# A nanobody against a glycosyltransferase, substitution by substitution

The surface this nanobody covers has two parts: a loop with exposed aromatic rings, and a largely helical stretch where leucines sit among lysines and arginines. Both belong to a glycosyltransferase family 2 protein from Comamonadaceae.

Target sequence: MNSTHPPILLTSSVVAHDTGVALSDTQERTQLALESVREWLRIDPGLRIVLCDGSGFDFSELVADRFPQADIECLPFHNDAERVRQFGRGYGEGEIVRYATKHSRFIAQAGCFAKCTSKLWVENYAECLKHWNGNMRFKGVFLDVFSPWKKTEFAYIDTRFYMVSCDSYRRYFEDAHLHIRKEQGHGLEECFRDVVREKALAHILLPIPPVIAGIGGGTGTHYRNPLKRRLKEKLRLQLVRASRDHAHLF

Starting nanobody: QVQLQESGGGLVQPGGSLRLSCAASGRTFRIHAASWFRQAPGKEREFVAVADWILGLAFYADSVQGRFTVSRDDAKNTVYLQMNSLKPEDTAVYYCAIFVQDPDGRSQAYWGQGTQVTVSS

Backbone model:
């Protein structure tokens, strides 16, 4: 398969570190991660997938059994459970991505990656990939887009899905999660937005809304993207993309 | 540079209709989108509607869906809010905003001073 496209980095944490969490929770999380792999391969069977689990779970035997024809690299990683508890899931995710970028053969070969949270996939990924610029592409979240009284605010970057070169990741985002301030509601998504602003980065937002889907919010419930919501996001992005204050981000 | 003149408000009985106008003048380029908000006395500002004519899409708050329609008259550089089947809870000051493309191809928003709509017996 063509190696010029980003490998998909799926970040997971399937083993619960809370001693009160039942084994069925781990089994459910494991199945959700495998379902996301299946959905990514449905989108494009030729994808190279890096599945990096921050709870130390090794997916290797499961993926070899379930997906014998697919290019899947499994990286178990033991996150610092105390720090994840202290600083939140965004901190843990940042450590997973940092680990994967240093240890993945697929990412090293490609020089870039598309990160996605392991219970999710991007239904219009092929369209998003057409806008890959070899550097970075994020989904920006904006507030007050339609309001006549408030200026549109670039609120944060949606870190569930993004595409980035390894060089730009190391230069700008590798340490972003270290600036999380959980008590102030300043998470990984705000840290990524802060980097964009502080470094005056341009041409870093996807000009189309990624359609992020997944099995989440509870056991067995598929996350849905009704047409009304998708059209509203498309309209919101059109207004921001054209705006004097924010056009440079695209 | 762009000035908005809002009109069409007033007093109407429940079940009646009004059409609000938001006319752009001065050095204007094409209006590519518009939005409407409202604020009732003692309440927070509420989104009403938005339309984008490049995408050909419009979006309405649930409270007005099916009763209100946003439209544009390109020749007059005017945006309209057609309000049908009006209810007392529609009583508010209505504000329009238009999104105008400047010569650099970038969009800029302009908004009006508001128009009173009163729905009462």
């Amino acid at each position: 398969m063509n190696s010029t496209h980003p490998p998909i980095l799926l970040t997971s944490s399937v083993v619960a570190h809370d001693t009160g969490v039942a084994l069925s929770d781990t089994q459910e999380r494991t199945q959700l991660a495998l379902e996301s792999v299946r959905e990514w391969l449905r989108i494009d069977p030729g994808l190279r997938i890096v599945l990096c689990d921050g709870s130390g779970f090794d997916f290797s035997e499961l993926v070899a059994d379930r997906f014998p024809q697919a290019d899947i690299e499994c990286l178990p990683f033991h996150n610092d459970a105390e720090r994840v508890r202290q600083f939140g899931r965004g901190y843990g995710e940042g450590e997973i991505v940092r680990y994967a970028t240093k240890h993945s053969r697929f990412i090293a070969q490609a020089g870039c990656f598309a990160k996605c949270t392991s219970k999710l996939w991007v239904e219009n990924y092929a369209e998003c990939l057409k806008h890959w610029n070899g550097n970075m592409r994020f989904k920006g979240v904006f507030l007050d887009v339609f309001s006549p009284w408030k200026k549109t605010e670039f609120a944060y970057i949606d870190t569930r899905f993004y595409m980035v070169s390894c060089d730009s990741y190391r230069r700008y985002f590798e340490d972003a999660h270290l600036h999380i301030r959980k008590e102030q509601g300043h998470g990984l998504e705000e840290c990524f937005r802060d980097v964009v602003r502080e470094k005056a980065l341009a041409h870093i937002l996807l000009p189309i809304p990624p359609v992020i889907a997944g099995i989440g919010g509870g056991t067995g419930t598929h996350y849905r993207n009704p047409l009304k919501r998708r059209l509203k996001e498309k309209l919101r992005l059109q207004l921001v993309r054209a705006s004097r204050d924010h056009a440079h981000l695209f | 540079q762009v000035q908005l003149q809002e009109s069409g408000g007033g007093l109407v009985q429940p079940g009646g209709s009004l059409r609000l106008s938001c006319a752009a003048s001065g050095r204007t380029f094409r209006i590519h989108a518009a939005s409407w908000f409202r604020q009732a006395p003692g309440k927070e500002r509420e989104f009403v509607a938005v339309a984008d004519w490049i995408l050909g899409l419009a979006f309405y708050a649930d409270s007005v869906q099916g009763r209100f329609t946003v439209s544009r008259d390109d020749a007059k550089n005017t945006v309209y809010l057609q309000m049908n089947s009006l209810k007392p809870e529609d009583t508010a000051v209505y504000y329009c905003a238009i999104f105008v493309q400047d010569p650099d191809g970038r969009s800029q928003a302009y908004w009006g001073q508001g128009t009173q709509v009163t729905v009462s017996s």

Every structure here, and every verdict on whether binding rises, falls or holds, comes from computation rather than measurement. Residues are numbered sequentially along each chain, not by an antibody scheme.

In the starting model, the nanobody's framework meets the target's Phe146–Trp149 loop. Of its three binding loops, CDR1 also reaches Phe146, CDR2 lies along the helix around Leu235, and CDR3 extends to Arg244. Each round alters the incumbent, the best design so far.

## Round 1: Asp52Met/Leu57Phe/Ser107Trp

What is the impact of Asp52Met/Leu57Phe/Ser107Trp on binding? Strongly negative, the prediction says. In CDR2, Asp52 and Leu57 rest against target Leu235, while CDR3's Ser107 shares a backbone hydrogen bond with target Ala242. The variant cannot be placed reliably, perhaps because the larger side chains crowd these sites.

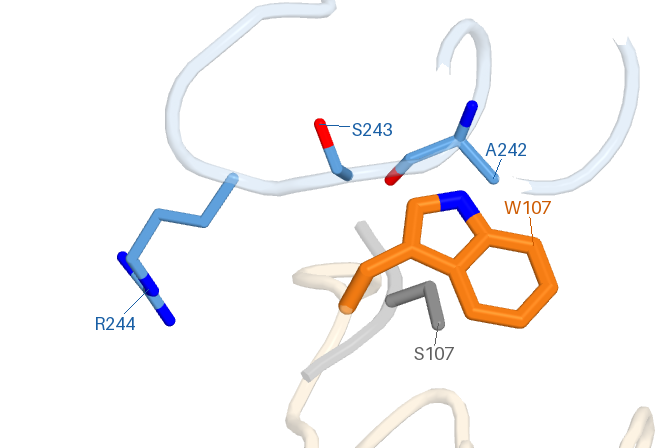
Ser107Trp overlaid on the incumbent's pose, with the old side chain gray, the new one orange, and target Ala242, Ser243 and Arg244 blue. The close-ups each come from a single predicted structure, whose polar contacts are dashed; a bond that most other predictions lack is treated as absent in the text.

## Round 2: Phe29Gly

What happens to affinity with Phe29Gly? Predicted affinity holds about steady, and the incumbent stays. Neither residue at this CDR1 position keeps a contact with the target, although contacts shift elsewhere.

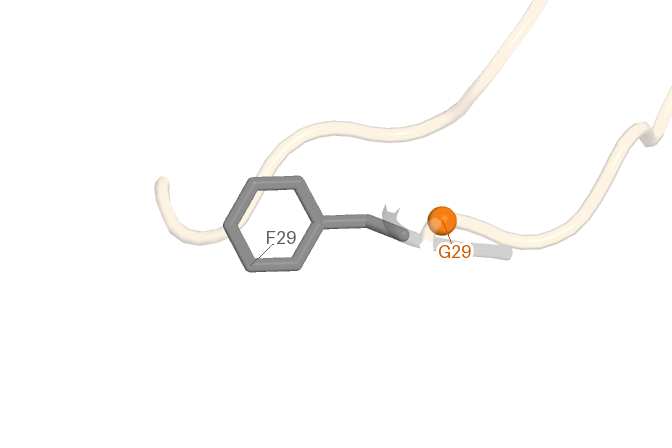
Phe29Gly, with no target residue near enough to draw.

## Round 3: Leu55Asp/Gln108Tyr

Is Leu55Asp/Gln108Tyr a gain-of-binding variant? No, it is predicted to lose heavily. CDR2's Leu55 lies against target Lys234, Leu235 and Gln238, while CDR3's Gln108 only grazes Arg244. No dependable binding mode emerges. Burying a charge against the helix could be costly, but either substitution may be responsible.

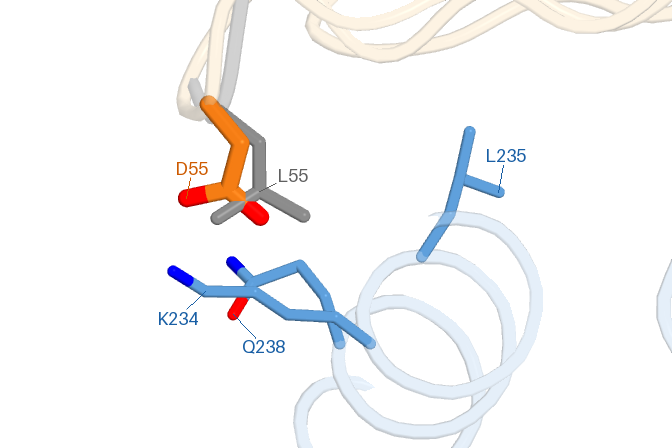
Leu55Asp overlaid on the incumbent's pose, beside target Lys234, Leu235 and Gln238.

## Round 4: Ser35Gly/Phe59Met/Arg106Leu

Is binding preserved, improved or reduced after Ser35Gly/Phe59Met/Arg106Leu? Reduced, as modelled. In the incumbent, CDR1's Ser35 hydrogen-bonds to the backbone of target Phe146, CDR2's Phe59 leans on Lys228 and Lys232, and CDR3's Arg106 meets Arg244. Losing the serine hydroxyl or the flat ring might matter, but the variant's placement is too uncertain to tell.

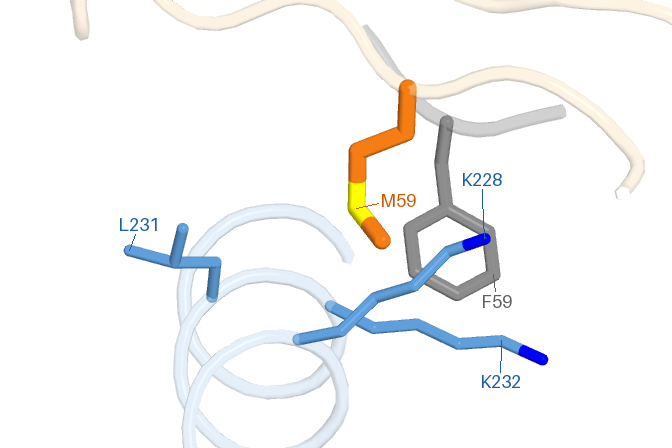
Phe59Met with target Lys228, Leu231 and Lys232.

## Round 5: Ser35Tyr/Ser107Ala

Is Ser35Tyr/Ser107Ala affinity-enhancing, affinity-reducing or neutral? Sharply affinity-reducing, by prediction. Both serines hydrogen-bond to the target's backbone, and the variant has no trustworthy pose. Position 107 bonds through its own backbone, which alanine retains, so the bulky tyrosine at 35 is the likelier, though unproven, cause.

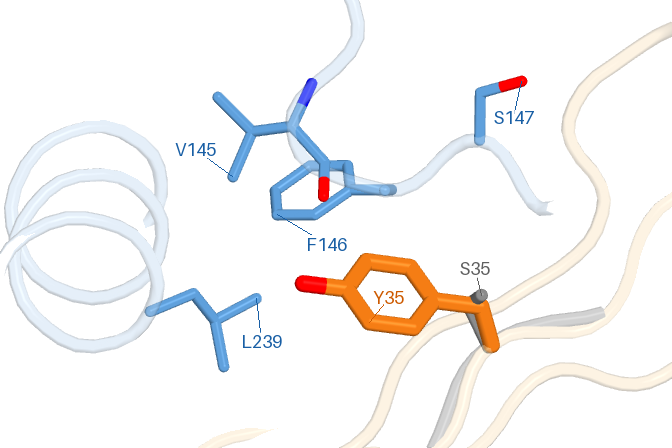
Ser35Tyr overlaid on the incumbent's pose, near target Val145, Phe146, Ser147 and Leu239.

## Round 6: Ile54Gln/Leu55Arg

How does Ile54Gln/Leu55Arg affect binding? The computed effect is negative. These CDR2 residues face the target helix, where Ile54 brushes Gln238 and Leu55 sits more closely. The new contacts are uncertain, but polar replacements may suit that surface less well, and arginine brings positive charge near target Lys234.

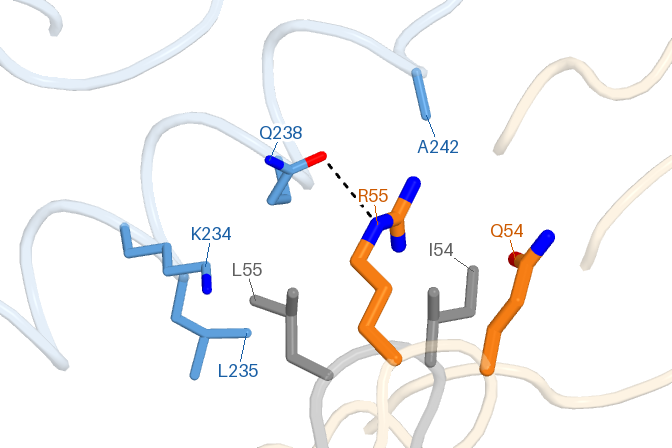
Ile54Gln/Leu55Arg with target Lys234, Leu235, Gln238 and Ala242.

## Round 7: Arg106Trp/Ser107Ile/Gln108Asp

What happens to affinity when Arg106Trp/Ser107Ile/Gln108Asp enters CDR3? Predicted affinity rises, and this becomes the incumbent. Where Arg106 met only the like-charged target Arg244, Trp106 spreads across Ala242, Ser243, Arg244 and Ala247. Ile107 keeps the backbone bond and adds a hydrophobic contact with target Leu239, while Asp108 turns a glancing touch on Arg244 into a salt bridge.

Elsewhere, binder His32 gains a hydrogen bond to target Gln238, and binder Phe99 reaches Phe146. Each substitution looks chemically suitable, but the credit belongs to the group.

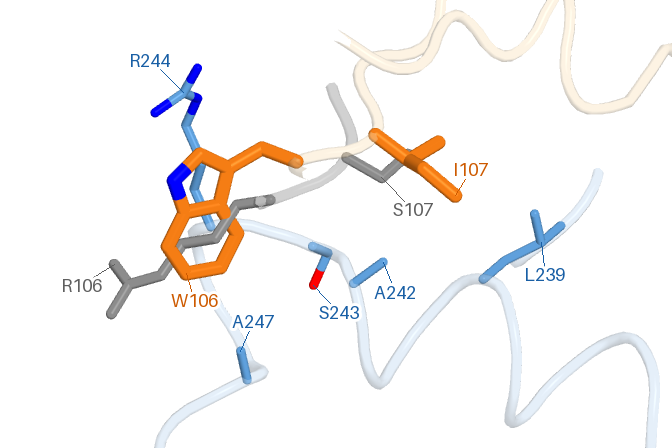
Arg106Trp/Ser107Ile with target Leu239, Ala242, Ser243, Arg244 and Ala247.

## Round 8: Asp52Ser/Phe99Trp/Ala109Gly

Should Asp52Ser/Phe99Trp/Ala109Gly count as a gain in binding? No, the modelled loss is large. Ser52 still meets target Leu235 and now hydrogen-bonds to Gln238, which binder His32 releases. In CDR3, Trp99 touches target Phe146 and Leu239 as phenylalanine did, and position 109 still has no stable contact. These modest shifts do not explain so large a drop.

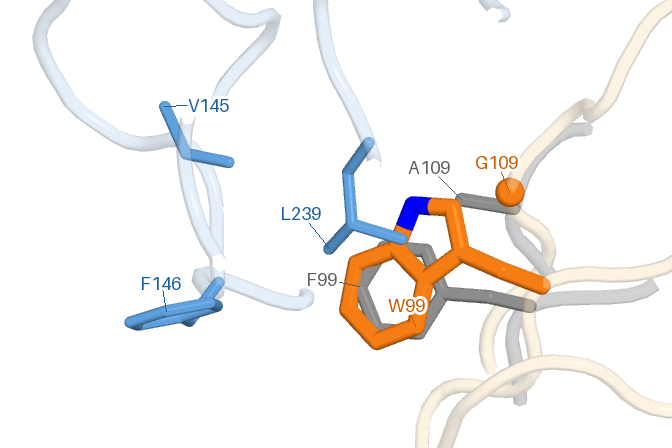
Phe99Trp/Ala109Gly with target Val145, Phe146 and Leu239.

## Round 9: Ala97Trp

Does Ala97Trp preserve, improve or reduce binding? It greatly reduces predicted binding. Ala97, at the base of CDR3, sits against target Pro148. Tryptophan also reaches Phe146 and Ser147, but binder Phe99 loses its hold on Phe146. The large ring probably disrupts a fit that was already snug.

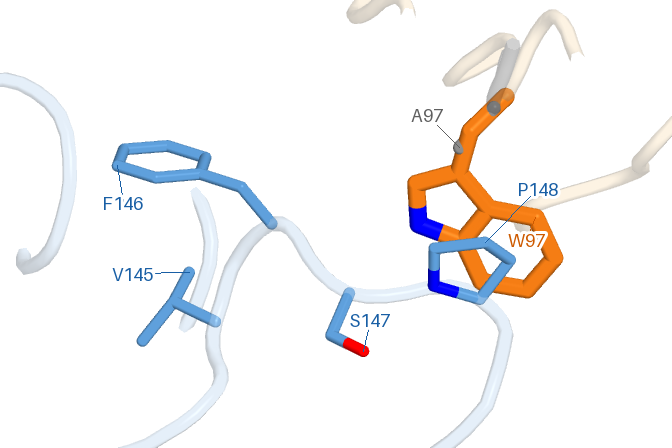
Ala97Trp with target Val145, Phe146, Ser147 and Pro148.

## Round 10: Ala34Ser/Val100Ile

Is Ala34Ser/Val100Ile enhancing, reducing or neutral for affinity? It is computed to be enhancing, and both substitutions carry forward. Neither position, in CDR1 and CDR3 respectively, holds a target contact before or after. Binder Ala33 now meets target Leu235, while His32 and Leu55 stop packing against Gln238. The benefit may be indirect, as the contacts leave it unexplained.

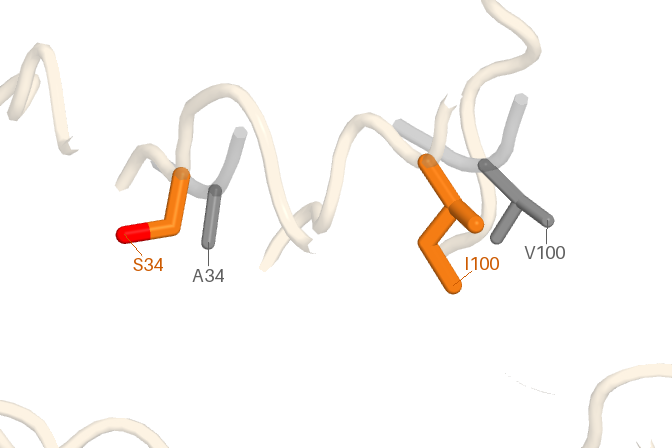
Ala34Ser/Val100Ile, with no target residue close enough to show.

## Round 11: Ala58Gln/Phe99Glu

How would you describe the impact of Ala58Gln/Phe99Glu? The expected effect on binding is very negative. CDR2's Ala58 only skims target Lys228, whereas Phe99 spans target Phe146 and Leu239. The variant finds no convincing placement, plausibly because glutamate puts a charge between those hydrophobic residues.

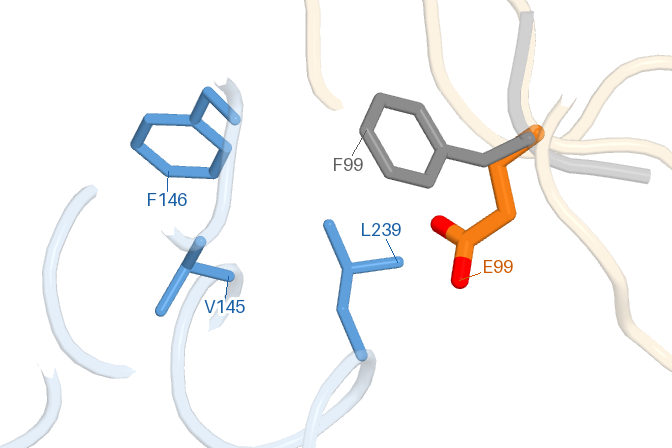
Phe99Glu overlaid on the incumbent's pose, near target Val145, Phe146 and Leu239.

## Round 12: Ser35Asn/Ile107Tyr

Where does affinity go with Ser35Asn/Ile107Tyr? In the prediction, it falls steeply. Ser35 bonds to the target loop's backbone, and Ile107 fits against target Leu239 and Ala242. Both replacements are larger and may lack room, though there is no reliable pose to confirm it.

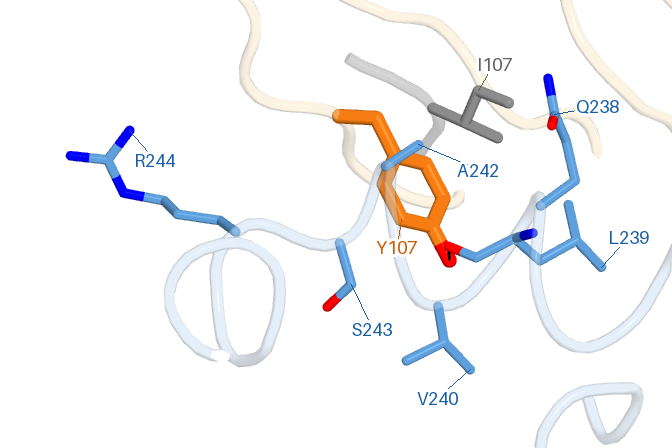
Ile107Tyr with the target stretch from Gln238 to Arg244.

## Round 13: Asp108Leu

Is Asp108Leu a gain-of-binding substitution? No, computed binding drops sharply. Asp108's salt bridge with target Arg244 disappears, leucine finds no lasting contact, and binder Ala33 leaves target Leu235. Since this substitution comes alone, it suggests that the charge pairing here matters.

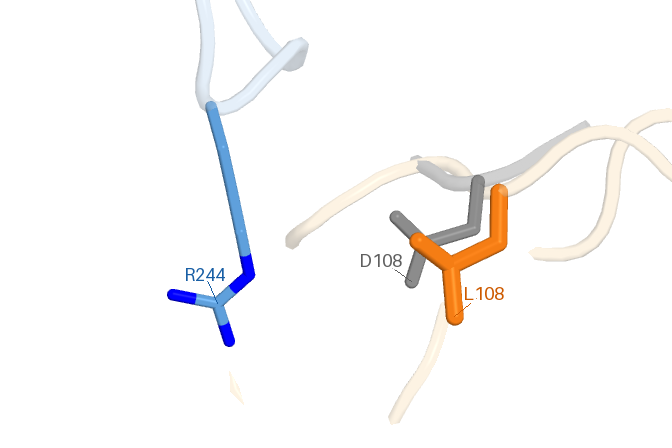
Asp108Leu with target Arg244.

## Round 14: Asp102Ser

Is binding preserved, improved or reduced following Asp102Ser? Roughly preserved, by prediction, so the incumbent keeps its aspartate. CDR3's Asp102 also forms a salt bridge with target Arg244, and serine makes no consistent contact. Salt bridges to the same residue can apparently differ greatly in value.

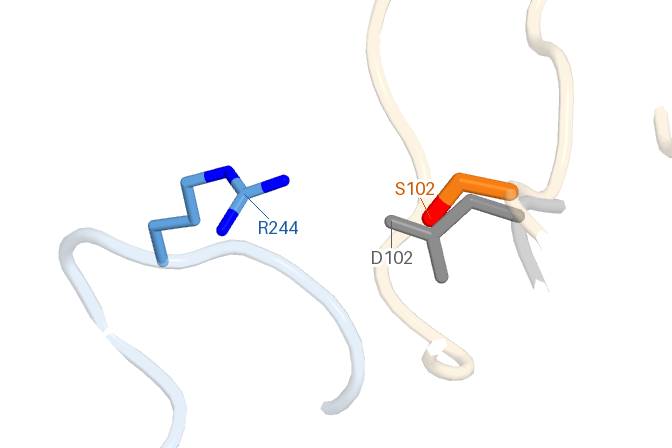
Asp102Ser with target Arg244.

## Round 15: Ser35Gly/Leu55Thr/Ile107Thr

Which category fits Ser35Gly/Leu55Thr/Ile107Thr: enhancing, reducing or neutral? It is modelled as strongly affinity-reducing. Leu55 by now only grazes target Leu231, but glycine removes the hydroxyl facing Phe146, and Thr107 offers Leu239 less hydrophobic surface. With the pose unresolved, these remain possible causes only.

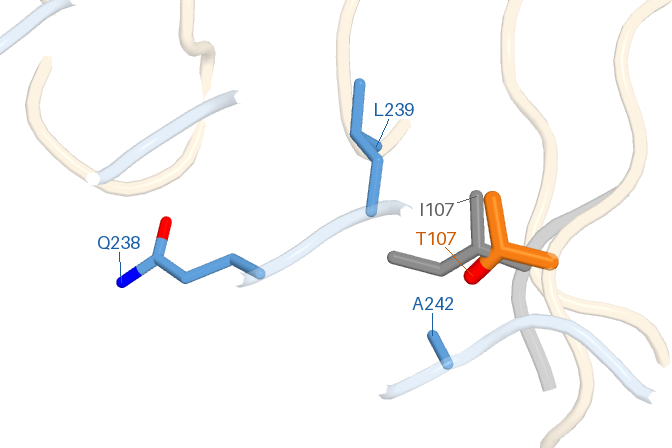
Ile107Thr with target Gln238, Leu239 and Ala242.

## Round 16: His32Val

What impact does His32Val have on binding? The predicted impact is negligible, and the incumbent stands. CDR1 loses its hydrogen bond to target Gln238, valine just brushes Leu239, and binder Ala33 parts from Leu235. Both lost contacts therefore seem dispensable.

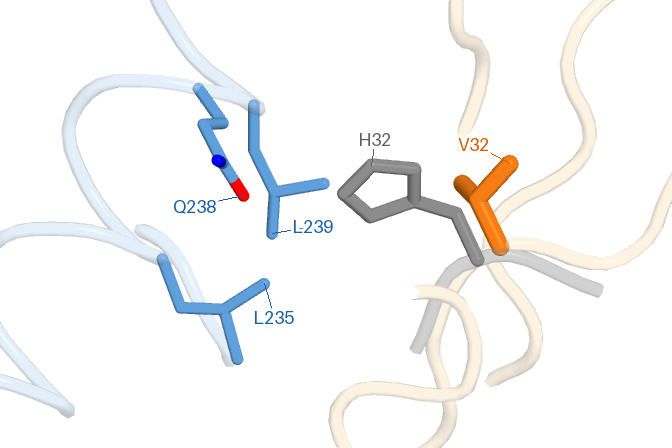
His32Val with target Leu235, Gln238 and Leu239.

## Round 17: Ala109Gly

What happens to affinity when Ala109Gly is introduced alone? Computed affinity rises, and the substitution is kept. Alanine had no stable contact, while glycine lightly touches target Pro148. Binder Phe99 gains contact with that proline as Phe37 loses it, and binder Trp111 reaches target Trp149. Glycine may let CDR3 settle against the loop. Its presence in round 8 suggests that the loss there involved the accompanying substitutions, although the incumbent also differed.

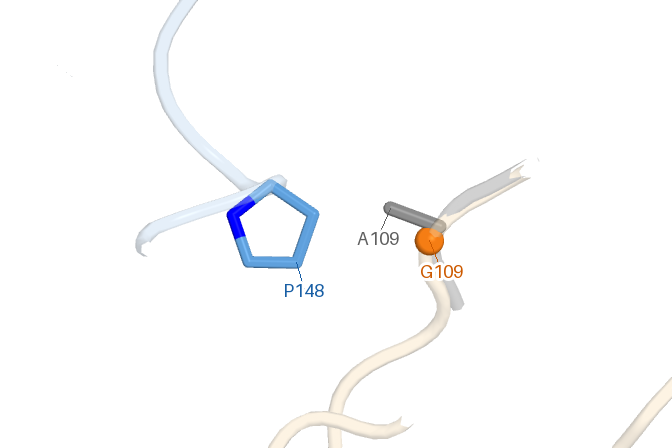
Ala109Gly with target Pro148.

## The resulting design

The best design overall carries Ala34Ser/Val100Ile/Arg106Trp/Ser107Ile/Gln108Asp/Ala109Gly. It is predicted to bind far better than the start, with a confidently modelled interface.

Final nanobody: QVQLQESGGGLVQPGGSLRLSCAASGRTFRIHASSWFRQAPGKEREFVAVADWILGLAFYADSVQGRFTVSRDDAKNTVYLQMNSLKPEDTAVYYCAIFIQDPDGWIDGYWGQGTQVTVSS

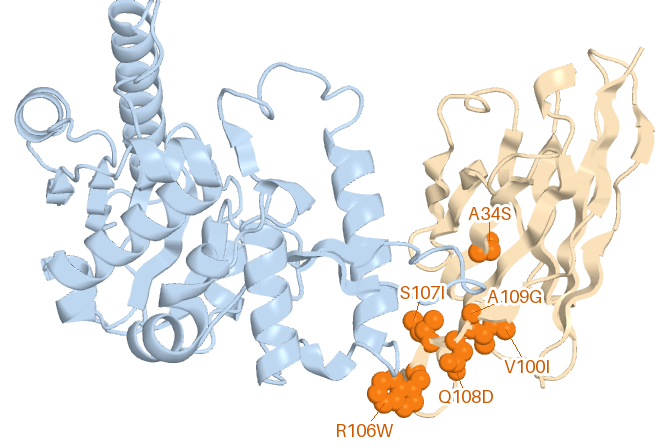
The final complex, with the target pale blue, the binder pale orange, and side chains that differ from the start as orange spheres.

## What this target wants

Around target Leu239–Ala247, the predictions favor a broad aromatic at binder position 106, a branched hydrophobic residue at 107 and an acid at 108 to pair with Arg244. Only Asp108 has support from a lone substitution, and it appears to matter much more than Asp102.

At the target's aromatic loop, they favor small residues at binder positions 35 and 97, with serine supplying a hydrogen bond, surrounded by Phe37, Arg45, Val50, Phe99 and Trp111. Along the helix, binder Asp52, Leu57 and Phe59 supply packing, and nearby Asp62 pairs with target Arg224. Glycine at 109 and the Ser34/Ile100 pair are favored despite little or no direct contact.

The clearest things to avoid are bulk at 97 and losing the acid at 108. More tentatively, since the evidence comes from combined substitutions, the predictions disfavor replacing Ser35 or Phe99, polar residues at 55, and large aromatic rings at 107.